Single-residue replacements in a minibinder against a Streptomyces beta/gamma crystallin domain

The target is a beta/gamma crystallin domain-containing protein from Streptomyces, modelled with this sequence: MARRLTRPAEDRRAFVIDHVECRGGENFLKIWSHSDGRDSVDCYANRGRTDFGGWWVDRISTGNNDLIYYDENGDSVKIERWHDITFPNRPPKVTAIEIL

The starting design is a 94-residue minibinder with this sequence: QALITMTARGYILEILRPLRREGDRVILEAFLTPTDPDRDPDDLIAEAARKANARLLASEEEPDGYRLYLVVPAPSDDPNTWGLGNMTTRRLPQ

Folding the sequences together gives this model.
């Protein structure tokens, strides 16, 4: 469950990434992932960060967005916009993502 | 100018560009910058290659780090699986 974190009572999401419909946009950050036998494709826009729930990421297309993802080991990886990245053998388990 | 920058404990690894595809493999050019002077560079290079799911083809010492040539698995014949992350850089101004 990628978004299950109880936030403080006031909503302080000044830099929370937008989770958007994937239809019609090559500009969006697009992430293909899987967990527990389920596949998901998620699209994001605008500067911000969100928890990703620890899913195994198979492919990333950055669109018009510079991405940092954070893995389960605490390492971070920056991928520049307009790139398509595939992880065929050892998908990272991604705990958070950020558009810069 | 790196396509991908990985920051790990003890080093930064920059994937600069794919050099060529050979069948089911892709050769990448990368650069490793040590950030922990107490660690053996050979250990850092080996760890970086392993985390990139890559085999080290060659390394060249430079004044500020190491240029690496990494072999990674290529995509399948399925056009939707692309190469290892970097074979498609350009399409793409809107």
């Amino acid at each position: 469950m990628a978004r299950r974190l109880t936030r403080p009572a006031e909503d302080r999401r000044a830099f929370v990434i937008d989770h958007v419909e994937c239809r019609g946009g090559e500009n969006f950050l697009k992430i293909w992932s899987h967990s527990d036998g389920r596949d998901s494709v998620d699209c994001y826009a605008n500067r911000g960060r969100t928890d990703f729930g620890g899913w195994w990421v198979d492919r990333i297309s950055t669109g018009n967005n510079d991405l940092i993802y954070y893995d389960e080991n605490g390492d971070s990886v920056k991928i520049e916009r307009w790139h398509d990245i595939t992880f065929p053998n050892r998908p990272p388990k991604v705990t958070a993502i950020e558009i810069l | 100018q790196a396509l991908i920058t990985m920051t790990a404990r003890g080093y930064i690894l920059e994937i600069l560009r794919p050099l060529r595809r050979e069948g089911d493999r892709v050769i990448l050019e990368a650069f490793l910058t040590p950030t922990d002077p107490d660690r053996d560079p050979d250990d850092l290079i080996a760890e970086a290659a392993r985390k990139a799911n890559a085999r080290l083809l060659a390394s060249e010492e430079e004044p500020d780090g190491y240029r690496l040539y990494l072999v990674v698995p290529a995509p399948s014949d399925d056009p939707n699986t692309w190469g290892l992350g970097n074979m498609t850089t350009r399409r793409l101004p809107q």

All structures and outcomes described here are predictions from models, and none has been checked by experiment.

The first trial makes the replacement T5R in the first strand of the starting design, which is the initial working design. Binder Thr5 forms a backbone hydrogen bond with target Lys78. Computed binding stays about the same, and threonine is retained. Arg5 keeps the hydrogen bond and also lies against Lys78. A bond between backbones needs no particular side chain, which probably explains the tolerance.

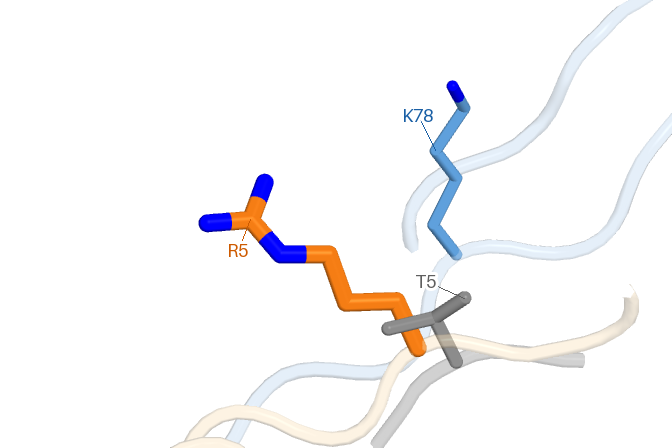
The T5R replacement beside target Lys78, with the old side chain in gray, the new one in orange and the target in blue. Dashes in these pictures mark polar contacts in a single prediction; the description keeps to bonds found in a majority of the models.

The second trial, L92Y, alters a loop near the binder's C-terminus, where Leu92 rests against target Trp82. The variant is predicted to bind worse than the working design and is set aside. Tyr92 still touches Trp82 and even adds a backbone hydrogen bond to it, so the contacts do not account for the loss.

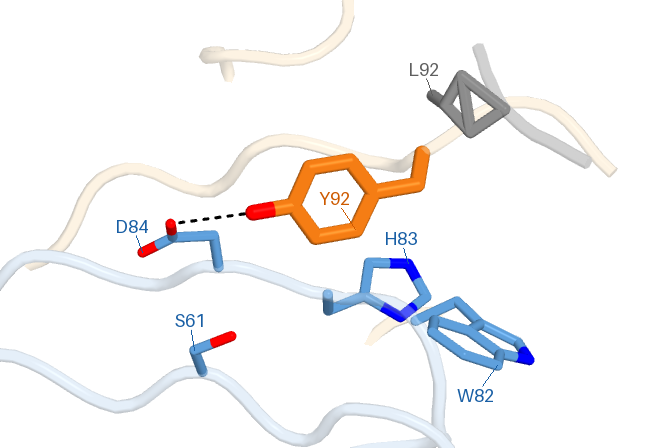
L92Y, with the earlier binder laid onto the new pose, near target Ser61, Trp82, His83 and Asp84.

In the binder's first helix, Lys51 forms a salt bridge with target Asp75, and the third trial applies K51D. Computed binding goes down sharply, so lysine stays. The variant cannot be placed reliably on the target. The likely cause is the reversal of charge, which removes an attraction and would set one carboxylate near another.

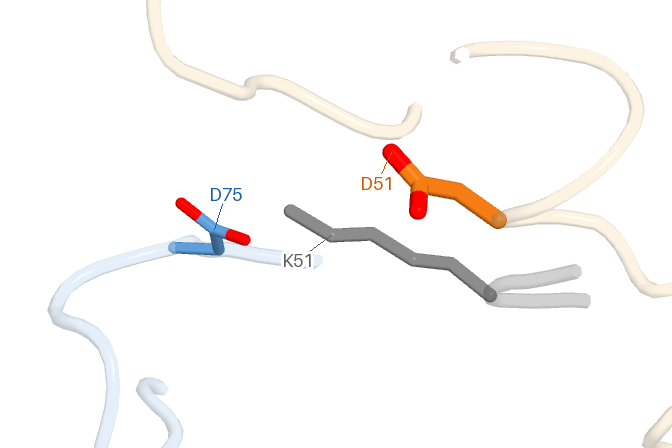
K51D shown with target Asp75.

The fourth trial, T5P, returns to the binder threonine whose backbone pairs with target Lys78. This replacement is predicted to be strongly deleterious and is discarded. No trustworthy bound arrangement emerges. Proline has no amide hydrogen to donate and restricts the backbone, so it probably disrupts the strand pairing that both threonine and arginine support.

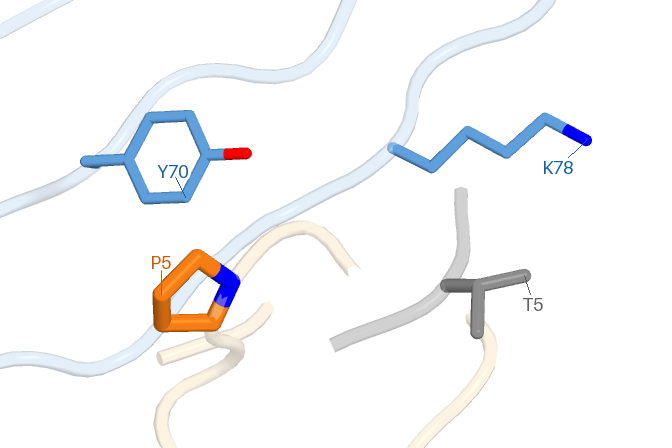
T5P, with the variant laid onto the earlier design's pose, near target Tyr70 and Lys78.

Next comes A2N, at a binder loop residue that only grazes target Glu80. The replacement is predicted to be neutral and is not adopted. Asn2 makes equally marginal contact with Glu80, suggesting that its added polar group finds no useful partner.

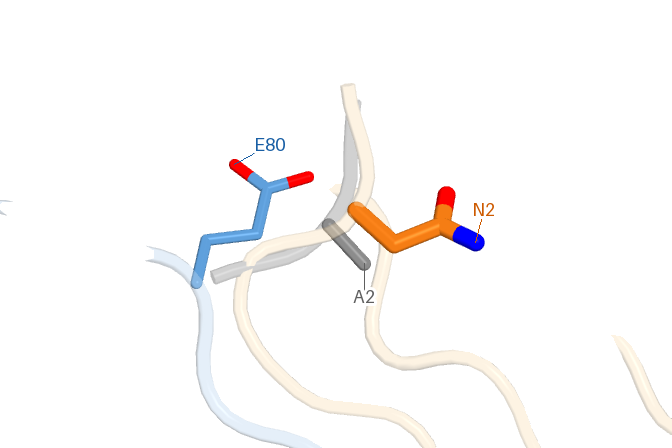
A2N shown with target Glu80.

The sixth trial, K51R, exchanges the binder lysine that pairs with target Asp75 for another basic residue. The variant is expected to be a weaker binder, and the working design keeps Lys51. Arg51 still forms the salt bridge, which fits a smaller loss than that with aspartate. The contacts leave the preference for lysine unexplained, although the broader guanidinium group may fit the available geometry less well.

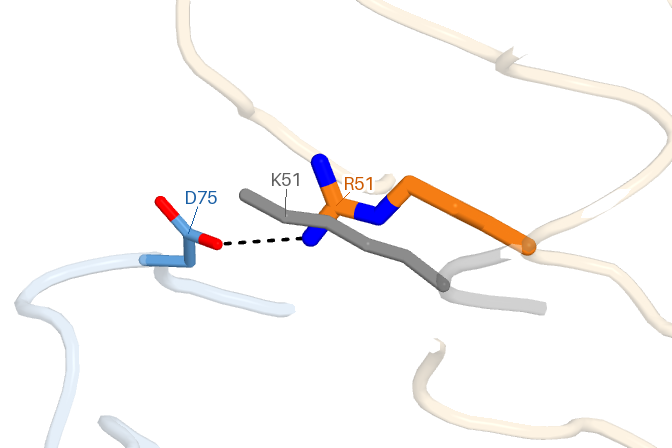
K51R shown with target Asp75.

With L92M, the seventh trial places a flexible, unbranched side chain where binder Leu92 meets target Trp82. Computed binding hardly moves, and leucine remains. Met92 lies against the same tryptophan, so one aliphatic side chain of moderate size can apparently stand in for another.

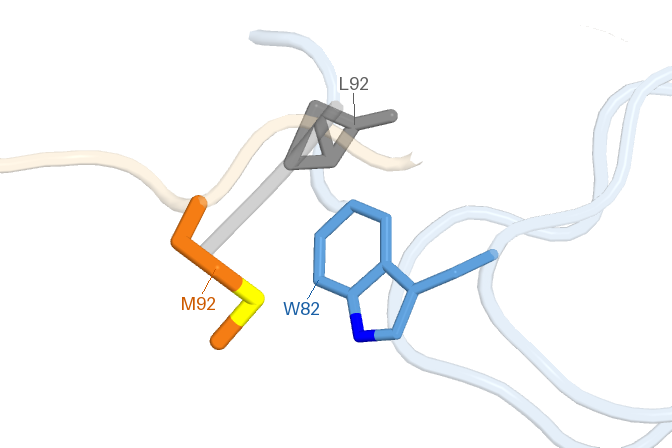
L92M shown with target Trp82.

The eighth trial makes N53L in a binder loop, where Asn53 has only a glancing contact with target Arg90. The variant is predicted to bind about as well as the working design and is not carried forward. Leu53 has no stable partner on the target, and the binder shifts its position. Binder Ala54 gains a backbone hydrogen bond with target Arg90, while binder Arg55 forms a salt bridge with target Asp71 and leans on target Phe87. Meanwhile, binder Leu92 loses its contact with target Trp82. These gains and the loss may roughly cancel.

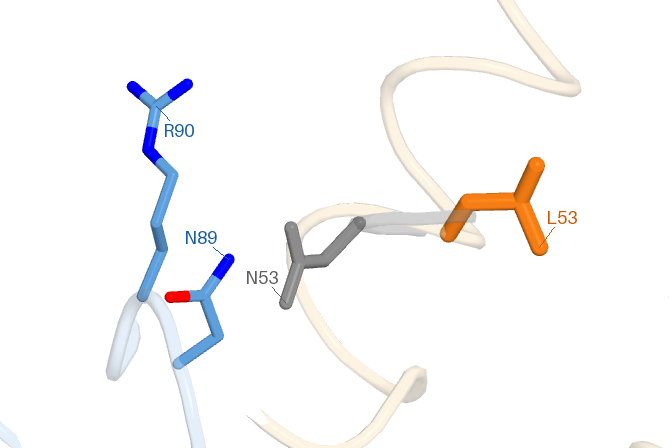
N53L shown with target Asn89 and Arg90.

The ninth trial, N53T, changes the same binder asparagine at the fringe of target Arg90. It is predicted to diminish binding, so Asn53 stays. The modelled complex is too uncertain to yield contacts. Since leucine is tolerated, loss of the amide alone is an unlikely cause; threonine's branching next to the backbone might suit this loop poorly.

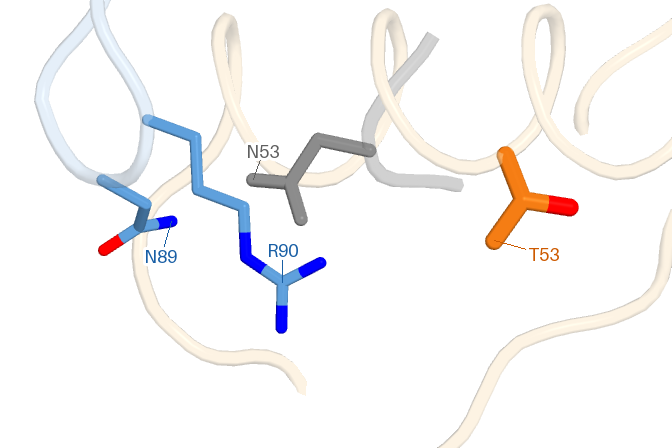
N53T shown with target Asn89 and Arg90.

In the tenth trial, L92F substitutes an aromatic ring for the binder leucine that touches target Trp82. Predicted binding is essentially unchanged, and the replacement is not kept. Phe92 makes no persistent contact with the target, so this packing appears dispensable in the current design. Ring size alone also seems unable to explain the loss with tyrosine, which differs only by a hydroxyl group.

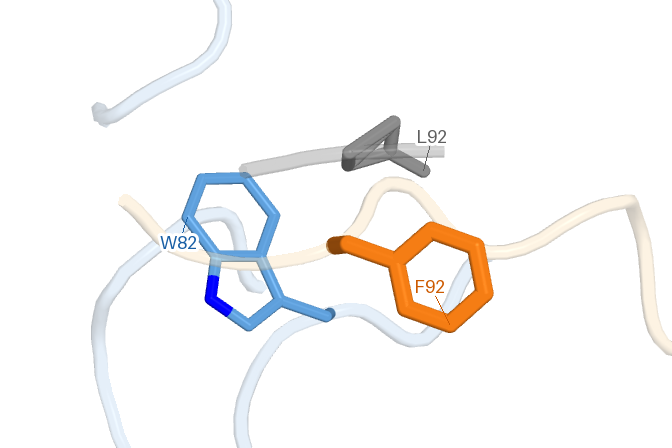
L92F shown with target Trp82.

The binder's terminal residue, Gln94, also rests on target Trp82, and the eleventh trial shortens it through Q94A. The effect is predicted to be neutral, leaving the working design as it is. Ala94 has no lasting contact with the target, which implies that the glutamine contributes little.

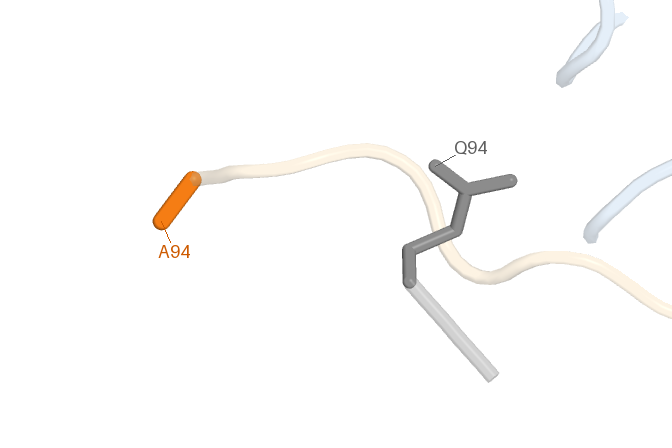
Q94A, with the earlier binder laid onto the new pose and no target residue near enough to be drawn.

The twelfth trial applies K51E to the binder's salt-bridge partner for target Asp75. The variant is predicted to bind far worse and is rejected. As with aspartate, no reliable placement on the target is found. Both acidic residues incur large losses despite their different lengths, whereas arginine incurs a lesser one, pointing to positive charge as the main requirement at this position.

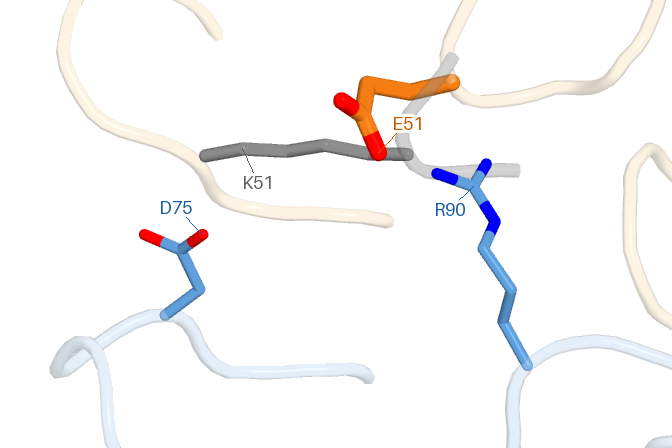
K51E shown with target Asp75 and Arg90.

In the thirteenth trial, R9M removes the charge from binder Arg9, a loop residue that just brushes target Asp75. Computed binding holds level, and arginine is retained. Met9 is similarly peripheral to Asp75. The useful attraction to this aspartate therefore seems to come from the well-placed binder Lys51, with little owed to a charge loosely nearby.

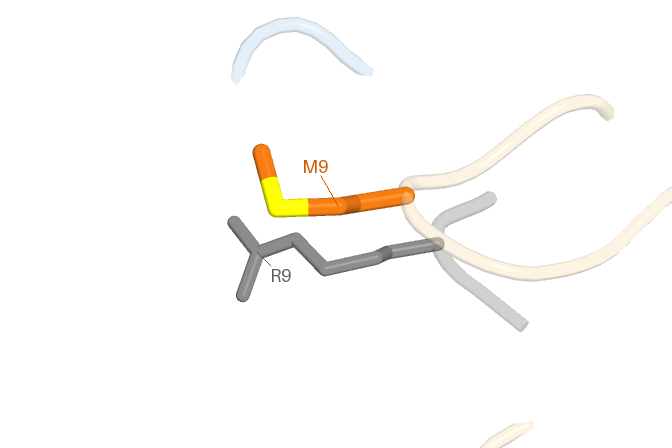
R9M, with no target residue near enough to be drawn.

The fourteenth trial makes M6F in the binder's first strand, where Met6 sits against target Val77. Computed binding goes up substantially, and this variant becomes the working design. Phe6 keeps the contact with Val77, and elsewhere binder Asn86 gains a hydrogen bond to the backbone of target Arg90. The rigid ring may cover the hydrophobic valine more effectively than flexible methionine and help settle the binder against the target. The trial does not separate the contribution of local packing from that of the new hydrogen bond.

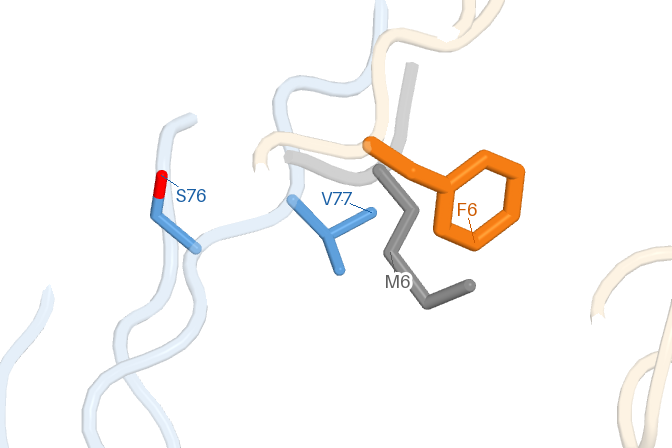
M6F shown with target Ser76 and Val77.

With Phe6 in place, the fifteenth trial introduces T89V in the binder's seventh strand, where Thr89 contacts target His83 and Ile85. The replacement is predicted to boost binding and joins M6F in the working design. Val89 retains only the contact with Ile85. Valine has nearly the shape of threonine but carries a methyl in place of the hydroxyl, so it probably offers a better match to the isoleucine and avoids the cost of shielding a polar group from water.

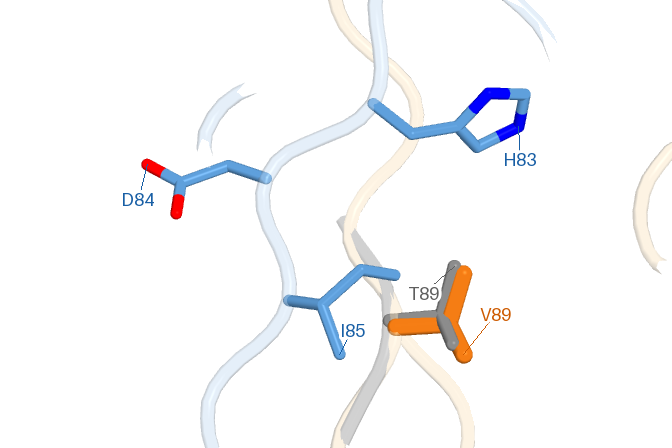
T89V shown with target His83, Asp84 and Ile85.

The sixteenth trial, T88V, makes the same exchange at neighbouring binder Thr88, whose backbone is hydrogen bonded to that of target Thr86. The variant is expected to be neither a stronger nor a weaker binder, and Thr88 stays. Val88 preserves the bond and adds a contact with target Pro88. Adjacent side chains in a strand point to opposite faces, so position 88 plausibly lacks the hydrophobic setting that rewards valine at position 89.

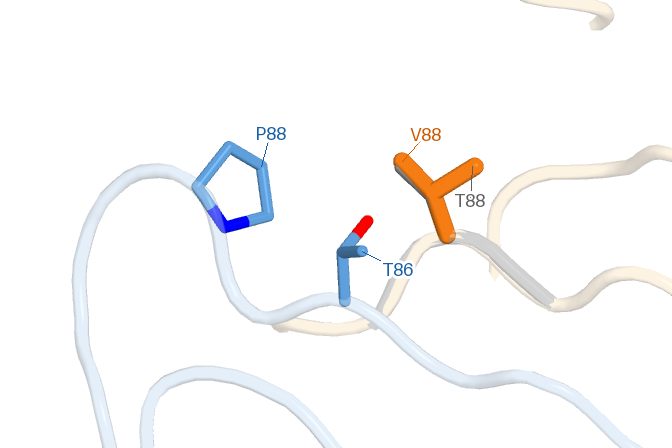
T88V shown with target Thr86 and Pro88.

The seventeenth trial, Q94M, replaces the terminal binder glutamine lying against target Trp82. Computed binding shows no appreciable change, and glutamine is kept. Met94 only skims the tryptophan. Together with the alanine result, this suggests that the terminal side chain matters little.

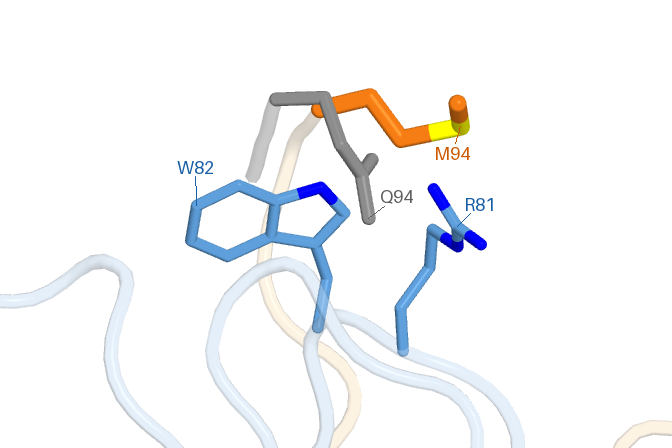
Q94M shown with target Arg81 and Trp82.

The best design overall carries M6F and T89V and is predicted to bind far better than the starting design, with a confidently modelled interface. Its sequence is: QALITFTARGYILEILRPLRREGDRVILEAFLTPTDPDRDPDDLIAEAARKANARLLASEEEPDGYRLYLVVPAPSDDPNTWGLGNMTVRRLPQ

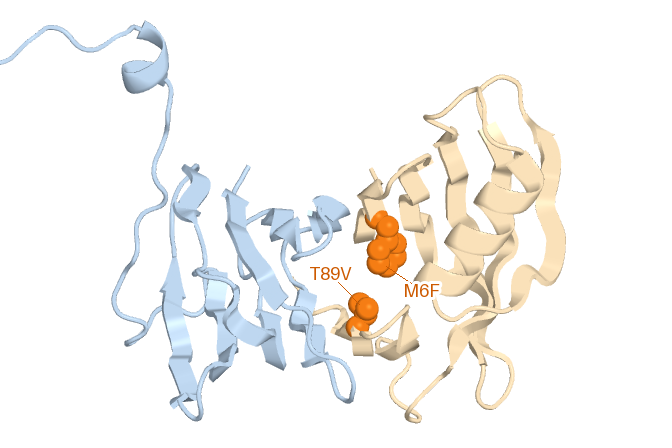
The whole final complex, with the target in pale blue, the binder in pale orange and the side chains changed by M6F and T89V as orange spheres.

Against this target, the predictions favor a binder that pairs its backbone with two stretches of the target chain. In the first, binder Leu3, Thr5 and Thr7 form hydrogen bonds with target Glu80, Lys78 and Ser76, respectively. In the second, binder Thr88, Arg90 and Leu92 do so with target Thr86, Asp84 and Trp82. The gains in computed binding come from hydrophobic side chains lying between these bonds: phenylalanine at binder position 6 against target Val77, and valine at position 89 against target Ile85. Other modelled contacts, which no trial probes directly, include binder Ile4 on target Ile79, binder Met87 on target Ile85 and Phe87, and a salt bridge from binder Arg90 to target Asp84, although that arginine also lies near the like charge of target Arg59.

The predictions also favor a positive charge at binder position 51 opposite target Asp75, with lysine preferred to arginine. Leucine or methionine at position 92 maintains contact with target Trp82, while binder positions 2, 9, 88 and 94 are indifferent to the replacements tried. They weigh most heavily against an acidic residue at position 51 and proline at position 5 in the paired strand, and less heavily against tyrosine at position 92 and threonine at position 53.